# Minibinder design against a bacterial DUF4296 domain-containing protein

A tyrosine stands out on the helical face of this bacterial DUF4296 domain-containing protein, where a hydrophobic patch meets a rim of charged side chains. The starting design, a 65-residue minibinder, lays its first two helices across that patch. All structures and binding outcomes here come from computation, and none has been tested by experiment.

Target sequence: MKNVRDFILIFLFTGFIYGQTDYSPIPLYWKTLKSEEKEIYLFGYLTQVYDTHKSLISETGRGEFTKWYYDNRAELAYNIFDLLDTIAVTKFVGWVDDFYSHQEYRERSFPEALKYAYDRSQMKGQTLLEKYDTLMRKKKKAK

Starting binder sequence: MSARRFLKKLLRQFAKLLRRGNLSPSSKEALRRLFEYLIQDPDFRPFIDEDDDDFRIVYRRLIES

Modelled complex:
């Protein structure tokens, strides 16, 4: 695939069709969880990303889709666990909560929220909200 | 990509959560089910065979309690 955005949209659309008829979005579910439940949910999500990546490698090799999955899911998951060697998971969960506390982000995907939280951990002297808003404005303008 | 490295980090996070203590029964059950899923993974076997410190803590608190 030459256009990762088009591939991502097809992948998300397929998941939407199968999973969204009466199903609450993950962001809404996340808000019902207390702190320890959010930690356990995060561990479950990261485990599933790891398992899927491993299965893709073993069953299909390191082709284009396996590379896409690494770039768009698994690399972030691995980076988050490396980060958790040096920060408390409760702090990371707090940054995910911060992302979803904003009205304009309340329905955004969980991988997007994880990216925000990870980027928050890597930035000094600049608010992640300001940087994230800039990226989102560029995305809207470029459509 | 290292399966052993990933699973060790995950296991350490389980141990940290359990050491903080006082998980609700439902949260403890959720963590136990995830742990039982993980121990079925062949890549997890070395932590069992080597009696990893974090594995021992997590097993005692989730399985033996």
């Amino acid at each position: 695939m030459k256009n990762v955005r088009d591939f991502i949209l097809i992948f998300l659309f397929t998941g939407f069709i199968y999973g969204q008829t009466d199903y609450s979005p993950i962001p809404l579910y996340w808000k019902t969880l207390k702190s320890e439940e959010k930690e356990i949910y995060l561990f479950g999500y990261l485990t599933q990303v790891y398992d899927t990546h491993k299965s893709l490698i073993s069953e299909t090799g390191r082709g284009e889709f396996t590379k896409w999955y690494y770039d768009n899911r698994a690399e972030l998951a691995y980076n988050i666990f490396d980060l958790l060697d040096t920060i408390a998971v409760t702090k990371f969960v707090g940054w995910v909560d911060d992302f979803y506390s904003h009205q304009e982000y309340r329905e955004r995907s969980f991988p997007e929220a994880l990216k925000y939280a990870y980027d928050r951990s890597q930035m000094k002297g600049q608010t992640l909200l300001e940087k994230y808003d800039t990226l989102m404005r560029k995305k809207k303008k470029a459509k | 990509m290292s399966a052993r490295r990933f699973l060790k980090k995950l296991l350490r996070q389980f141990a940290k959560l359990l050491r903080r203590g006082n998980l609700s029964p439902s949260s403890k059950e959720a963590l136990r089910r995830l742990f039982e899923y993980l121990i079925q993974d062949p890549d997890f076997r070395p932590f069992i065979d080597e009696d990893d410190d974090d594995f021992r803590i997590v097993y005692r608190r989730l399985i033996e309690s």

In the starting model, binder helix 1 covers target Phe43, Tyr50 and Phe81 and forms salt bridges with target Glu39, Asp82 and Asp85. Helix 2 runs from target Glu36 to Asp51, and the acidic binder residues just beyond it pair with target Lys54. All changes are in the binder. Each mutant is made from, and compared with, the baseline, meaning the best design so far.

1. The mutant p.Ala3Trp/p.Arg5Lys/p.Leu38Ile alters both interface helices. In helix 1, Ala3 grazes target Tyr50 and Arg5 forms a salt bridge with target Asp82, while Leu38 in helix 2 just reaches target Thr47. The mutant is predicted to bind more tightly and becomes the baseline. Trp3 lies against target Tyr50, His53, Lys54 and Ile57, Lys5 has no lasting partner, and Ile38 stays marginal. Binder Asp41 also gains a hydrogen bond to target Tyr50. Surface buried by the broad indole ring is a plausible source of the gain, although the three changes are not separated here.

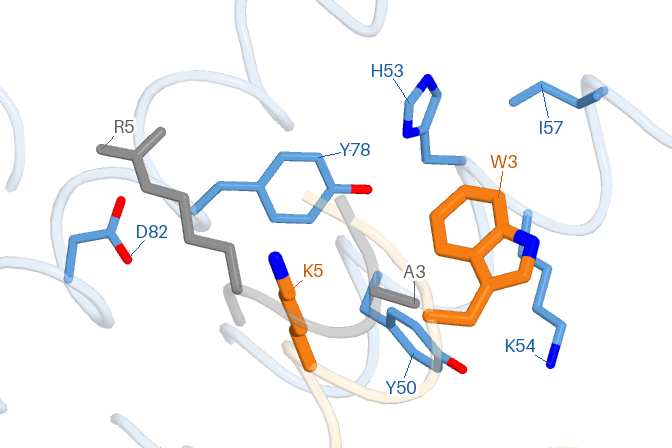
Binder p.Ala3Trp/p.Arg5Lys near target Tyr50, His53, Lys54, Ile57 and Asp82, with old side chains in gray, new ones in orange and target residues in blue. In every panel, a dashed line is a polar contact in that particular model; the text follows the consensus of the predictions, so the two can differ.

2. In p.Leu10Ile, the change falls on a helix 1 leucine that rests on target Phe43, Thr47 and Phe81. Predicted binding is weaker, and the baseline stands. Ile10 keeps both phenylalanines but loses Thr47, which binder Ile38 now contacts. Binder Trp3 also loses target His53, and binder Phe6 loses target Leu46. Branching closer to the backbone probably disturbs the fit along the helix.

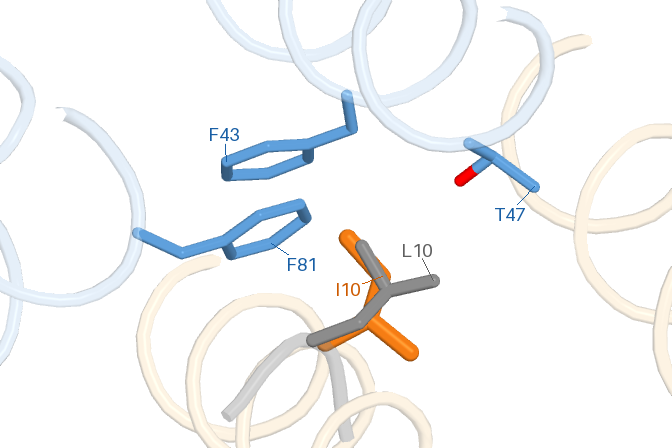
Binder p.Leu10Ile beside target Phe43, Thr47 and Phe81.

3. Next is p.Phe14Ile/p.Ala30Ser/p.Tyr37His. Phe14 in helix 1 contacts target Phe43. In helix 2, Ala30 grazes target Ile40, and Tyr37 rests on target Thr47 while hydrogen bonding to Asp51. The mutant comes out far behind in the prediction and is dropped. It cannot be placed reliably on the target, so no contacts explain the loss. Removing an aromatic ring from the hydrophobic patch is one possible cause.

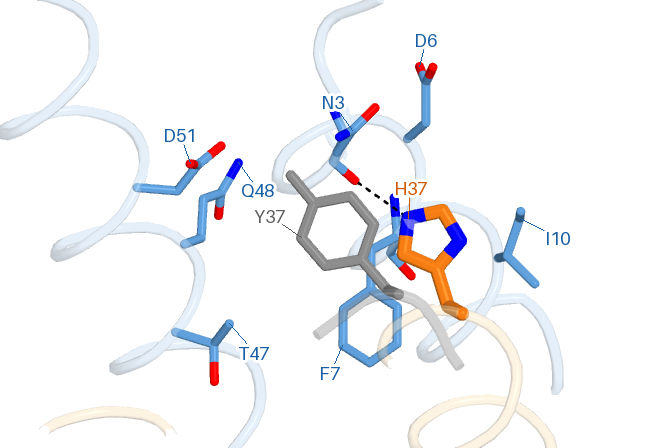
Binder p.Tyr37His with target residues including Thr47, Gln48 and Asp51.

4. The changes p.Ser26Thr/p.Ala30Gln/p.Asp43Tyr span helices 2 and 3. Ser26 has no stable partner on the target, Ala30 lightly touches target Ile40, and Asp43 pairs with target Lys54. The modelled interaction gets much weaker, so none is kept. There is no dependable model of the complex. Tyrosine cannot supply the charge for the salt bridge, and glutamine may crowd the space around position 30, but either explanation is conjecture.

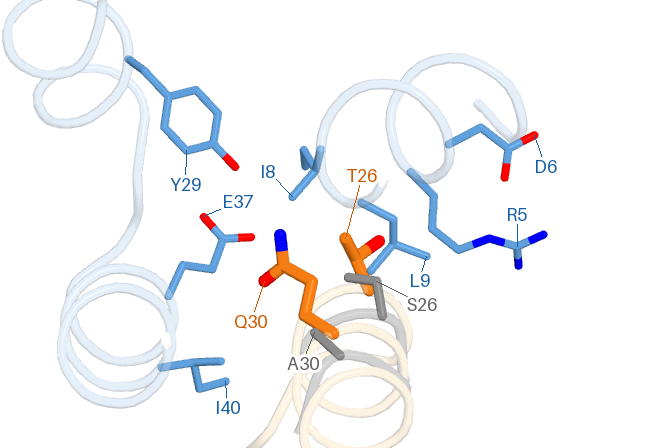
Binder p.Ser26Thr/p.Ala30Gln with target residues including Leu9, Glu37 and Ile40.

5. With p.Phe6His/p.Leu23Lys/p.Glu29Lys, the changes reach helix 1, the following loop and helix 2. Phe6 sits among target Leu46, Thr47, Tyr50, Tyr78 and Phe81, Leu23 leans on target Glu36, and Glu29 makes no lasting contact. This mutant is predicted to bind far more weakly and is set aside. Its position on the target is uncertain. A polar imidazole may suit the largely hydrophobic pocket poorly, though the new lysines could also contribute.

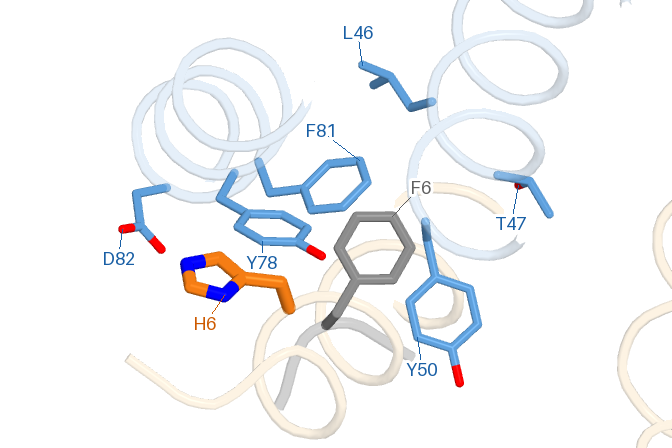
Binder p.Phe6His among target Leu46, Thr47, Tyr50, Tyr78 and Phe81.

6. In p.Leu7Phe/p.Phe14Arg/p.Glu29Asn, the outgoing helix 1 residues Leu7 and Phe14 touch target Tyr50 and Phe43 respectively, while Glu29 has no regular partner. Predicted binding is much weaker, leaving the baseline in place. No trustworthy binding mode emerges. Burying a charge beside Phe43 would probably be costly, but that cannot be separated from the other changes, including the added bulk at position 7.

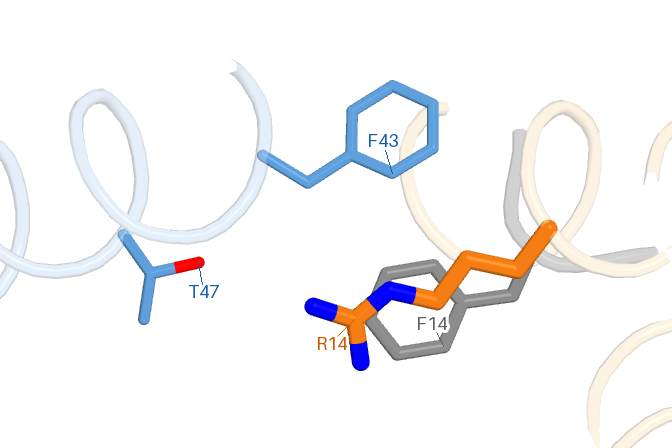
Binder p.Phe14Arg, overlaid on the earlier design's pose, near target Phe43 and Thr47.

7. The single change p.Trp3Pro replaces the indole that covers target Tyr50, His53, Lys54 and Ile57. The modelled interaction gets far weaker, and Trp3 stays. Pro3 only brushes Tyr50 and Lys54. Binder Phe6 loses target Leu46 and Tyr78, and binder Leu7 loses target Tyr50. New contacts with that tyrosine, from binder Phe44 and the Met1 backbone, do not compensate. A large side chain here seems both to bury surface and to seat its neighbours, though proline may also reshape the start of the helix.

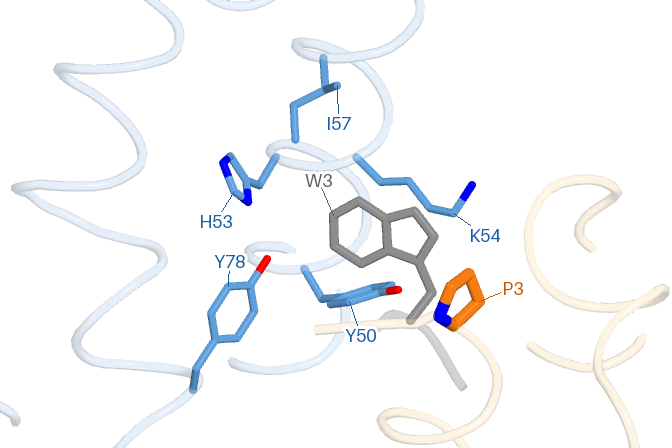
Binder p.Trp3Pro facing target Tyr50, His53, Lys54, Ile57 and Tyr78.

8. Now p.Tyr37His is made alone, replacing the helix 2 tyrosine that lies on target Thr47 and hydrogen bonds to target Asp51. It comes out ahead in the prediction and is carried forward as the baseline. His37 keeps the bond to Asp51 and gives up the packing on Thr47. A smaller polar ring may fit this acidic spot more comfortably, although the contacts do not fully explain the gain. The loss in mutant 3 therefore probably arises from its other changes or from the combination.

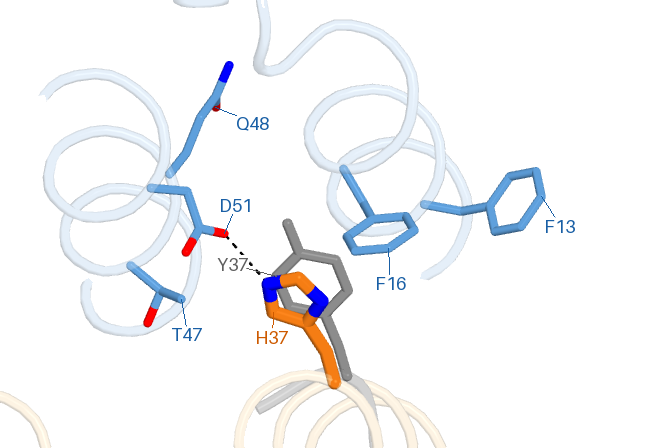
Binder p.Tyr37His alongside target Phe13, Phe16, Thr47, Gln48 and Asp51.

9. All of p.Trp3Pro/p.Lys5Arg/p.Lys8Arg lies in helix 1. Trp3 covers target Tyr50, His53, Lys54 and Ile57, Lys5 just reaches target Asp82, and Lys8 has no consistent contact. The mutant is predicted to bind much more weakly and is discarded. Arg5 restores the salt bridge to Asp82 and Arg8 finds no partner, while Pro3 merely skims Tyr50. Binder Phe6 and Leu7 lose the same contacts as in mutant 7, suggesting that the recovered ion pair cannot offset the lost packing.

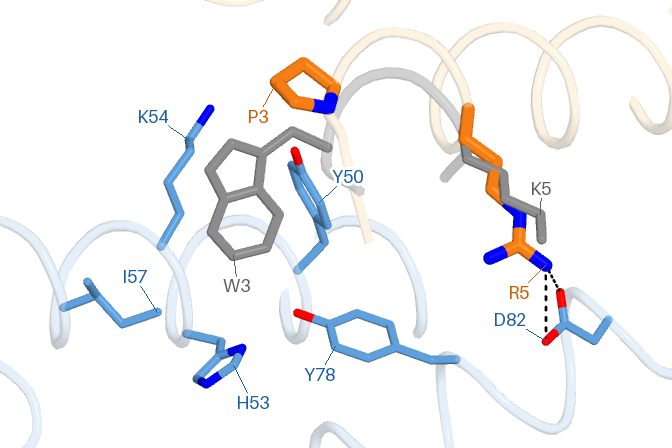
Binder p.Trp3Pro/p.Lys5Arg near target Tyr50, His53, Lys54, Ile57 and Asp82.

10. The change p.His37Trp exchanges the histidine that hydrogen bonds to target Asp51 for a larger ring. Predicted binding is weaker, so His37 remains. Trp37 presses against target Thr47, Gln48 and Asp51 but makes no hydrogen bond. Taken together, tyrosine, histidine and tryptophan suggest that a compact hydrogen bonding partner matters more here than extra contact area.

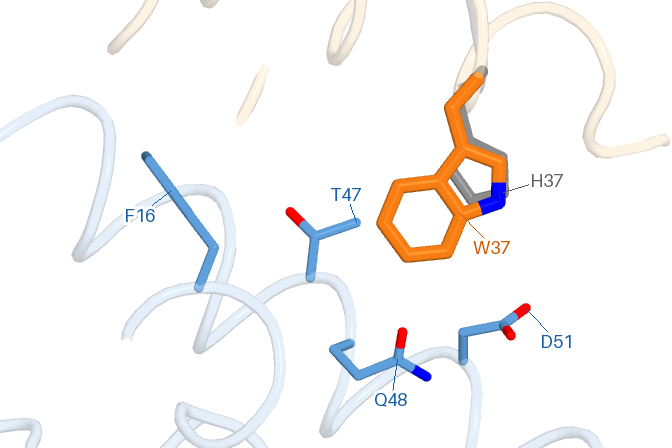
Binder p.His37Trp beside target Phe16, Thr47, Gln48 and Asp51.

11. In p.Ala30Val, the residue replaced is a helix 2 alanine that rests on target Leu9 in the current baseline. The mutant comes out far behind in the prediction, and alanine is retained. Val30 contacts target Ile40 instead of Leu9. The gap may be too narrow for a branched side chain, and valine is also less favorable than alanine within a helix.

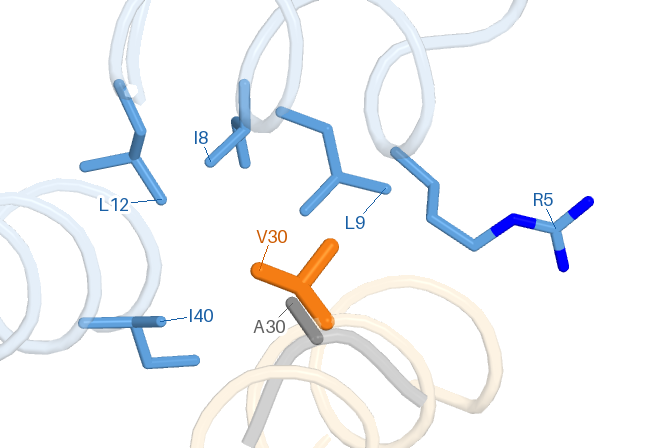
Binder p.Ala30Val with target Arg5, Ile8, Leu9, Leu12 and Ile40.

12. The mutant p.Met1Tyr/p.Leu23Tyr/p.Ser26Trp introduces three aromatic side chains. Terminal Met1 touches target Tyr78, loop residue Leu23 touches target Glu36, and Ser26 in helix 2 grazes target Leu9. The modelled interaction gets much weaker, and the baseline is unchanged. With no reliable placement, the cause remains open, though the rings may be too bulky for these edges of the interface.

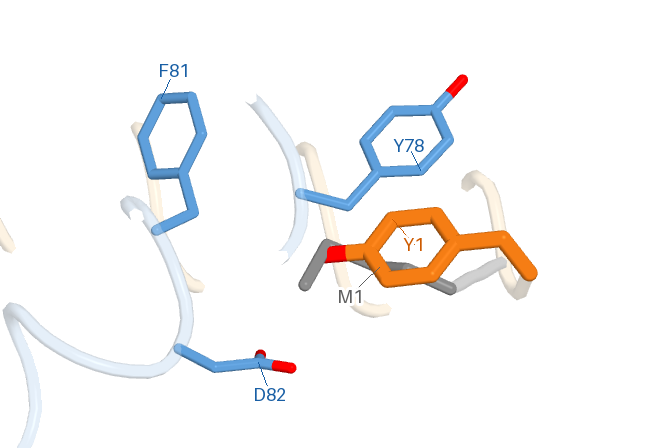
Binder p.Met1Tyr near target Tyr78, Phe81 and Asp82.

13. Helices 2 and 3 carry p.Leu31Lys/p.Ile38Phe/p.Asp43Glu. Leu31 sits against target Ile40, Ile38 makes glancing contact with target Thr47, and Asp43 forms a salt bridge with target Lys54. Predicted binding is far weaker, and the changes are dropped. The complex is too uncertain for its contacts to be read. A charged lysine facing hydrophobic Ile40 is a reasonable suspect, but the larger ring and the longer acid are not tested separately.

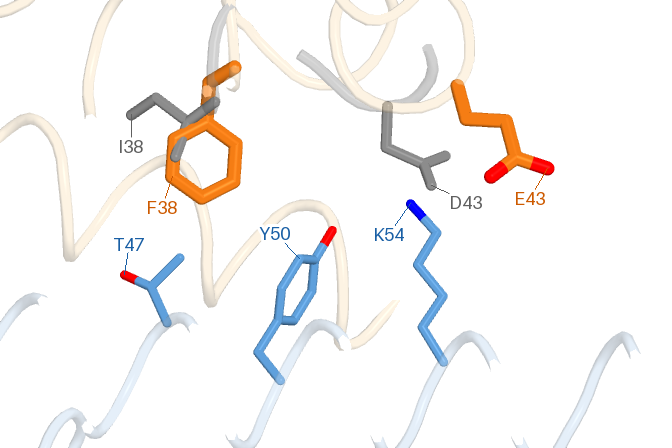
Binder p.Ile38Phe/p.Asp43Glu, overlaid on the earlier design's pose, near target Thr47, Tyr50 and Lys54.

14. The set p.Phe6Ile/p.Lys9Ile/p.Leu10Pro alters the middle of helix 1. Phe6 fills the pocket lined by target Leu46, Thr47, Tyr50, Tyr78 and Phe81. Lys9 lies along target Phe81 and pairs with Asp82 and Asp85, while Leu10 contacts target Phe43 and Phe81. The mutant is predicted to bind far more weakly and is not kept. It has no credible docked arrangement. Proline probably disrupts the helix, and isoleucine cannot form the salt bridges, but the share of each change is unknown.

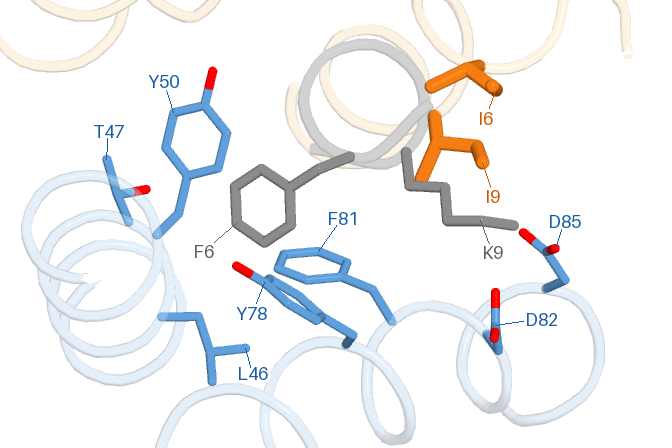
Binder p.Phe6Ile/p.Lys9Ile, overlaid on the earlier design's pose, with target residues including Tyr50, Phe81, Asp82 and Asp85.

15. In p.Phe6Leu/p.Ser26Gln/p.Asp43Gly, each helix takes one change. Phe6 occupies the same pocket, Ser26 brushes target Leu9, and Asp43 pairs with target Lys54. This mutant comes out far behind in the prediction, so the baseline holds. Leu6 reaches only target Tyr78 and Phe81, Gln26 has no lasting contact, and Gly43 offers Lys54 a backbone hydrogen bond in place of the salt bridge. Contacts shift elsewhere too: binder Trp3 gains target Tyr78, and binder His37 loses its bond to target Asp51. Such scattered effects suggest that the whole binder sits differently.

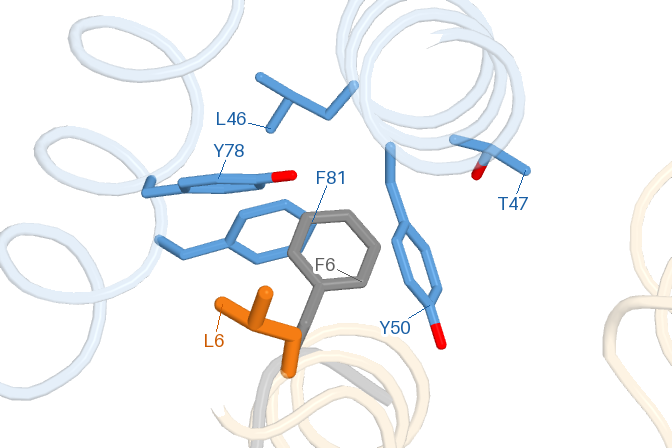
Binder p.Phe6Leu among target Leu46, Thr47, Tyr50, Tyr78 and Phe81.

16. On its own, p.Phe6Leu removes the ring that contacts target Leu46, Thr47, Tyr50, Tyr78 and Phe81. Predicted binding is about the same, and the baseline keeps Phe6. Leu6 holds on to Tyr50, Tyr78 and Phe81, while binder Gln13 loses its contact with target Phe81. A hydrophobic side chain that reaches the aromatic walls of the pocket appears sufficient. The large loss in mutant 15 thus probably involves its other changes, by themselves or together with Leu6.

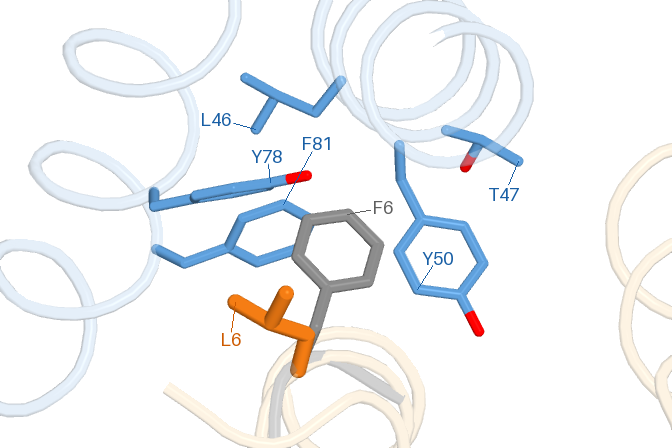
Binder p.Phe6Leu with target Leu46, Thr47, Tyr50, Tyr78 and Phe81 drawn around it.

17. The change p.Arg20Val replaces an arginine at the end of helix 1 that forms a salt bridge with target Glu39. The modelled interaction gets weaker, and Arg20 is retained. Val20 makes no persistent contact with the target, so the lost ion pair is the likely reason.

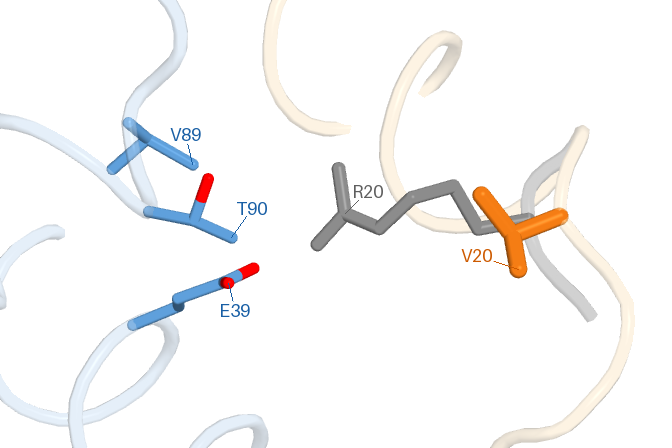
Binder p.Arg20Val near target Glu39, Val89 and Thr90.

The best design overall is mutant 8, which carries p.Ala3Trp/p.Arg5Lys/p.Tyr37His/p.Leu38Ile and is predicted to bind far more tightly than the starting design. Its interface is modelled with confidence.

Final binder sequence: MSWRKFLKKLLRQFAKLLRRGNLSPSSKEALRRLFEHIIQDPDFRPFIDEDDDDFRIVYRRLIES

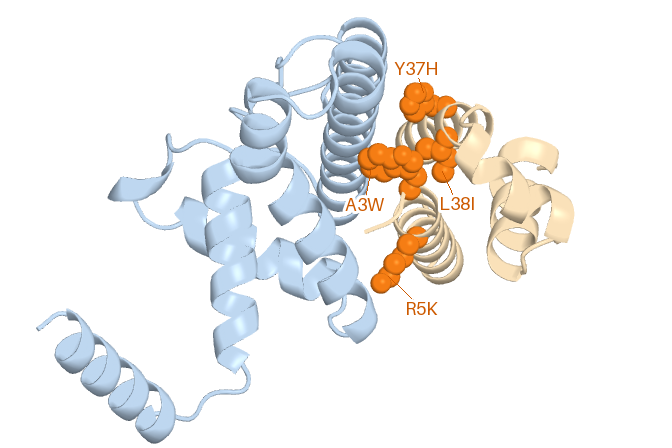
The whole final complex, with the target in pale blue, the binder in pale orange and the side chains that differ from the start as orange spheres.

Against this target, the predictions favor a continuous hydrophobic face on binder helix 1. That means a large aromatic at position 3 to cover target Tyr50, His53, Lys54 and Ile57, phenylalanine or leucine at position 6, and leucine in preference to isoleucine at position 10. Binder Phe14, Leu17, Leu31 and Leu34 extend the packing over target Phe43 and Ile40, although none is tested alone.

Around that core, the predictions favor a small residue at binder position 30, a compact hydrogen bonding partner for target Asp51 at position 37, and arginine at position 20 opposite target Glu39. The best model also pairs binder Lys9 with target Asp82 and Asp85, and binder Asp41 and Asp43 with target Lys54. The changes to avoid in the binder are proline at position 3, valine at 20 or 30, and tryptophan at 37. On the weaker evidence of combined changes, the predictions also disfavor polar or charged residues in the hydrophobic face, proline in the middle of helix 1, and loss of the acid at position 43.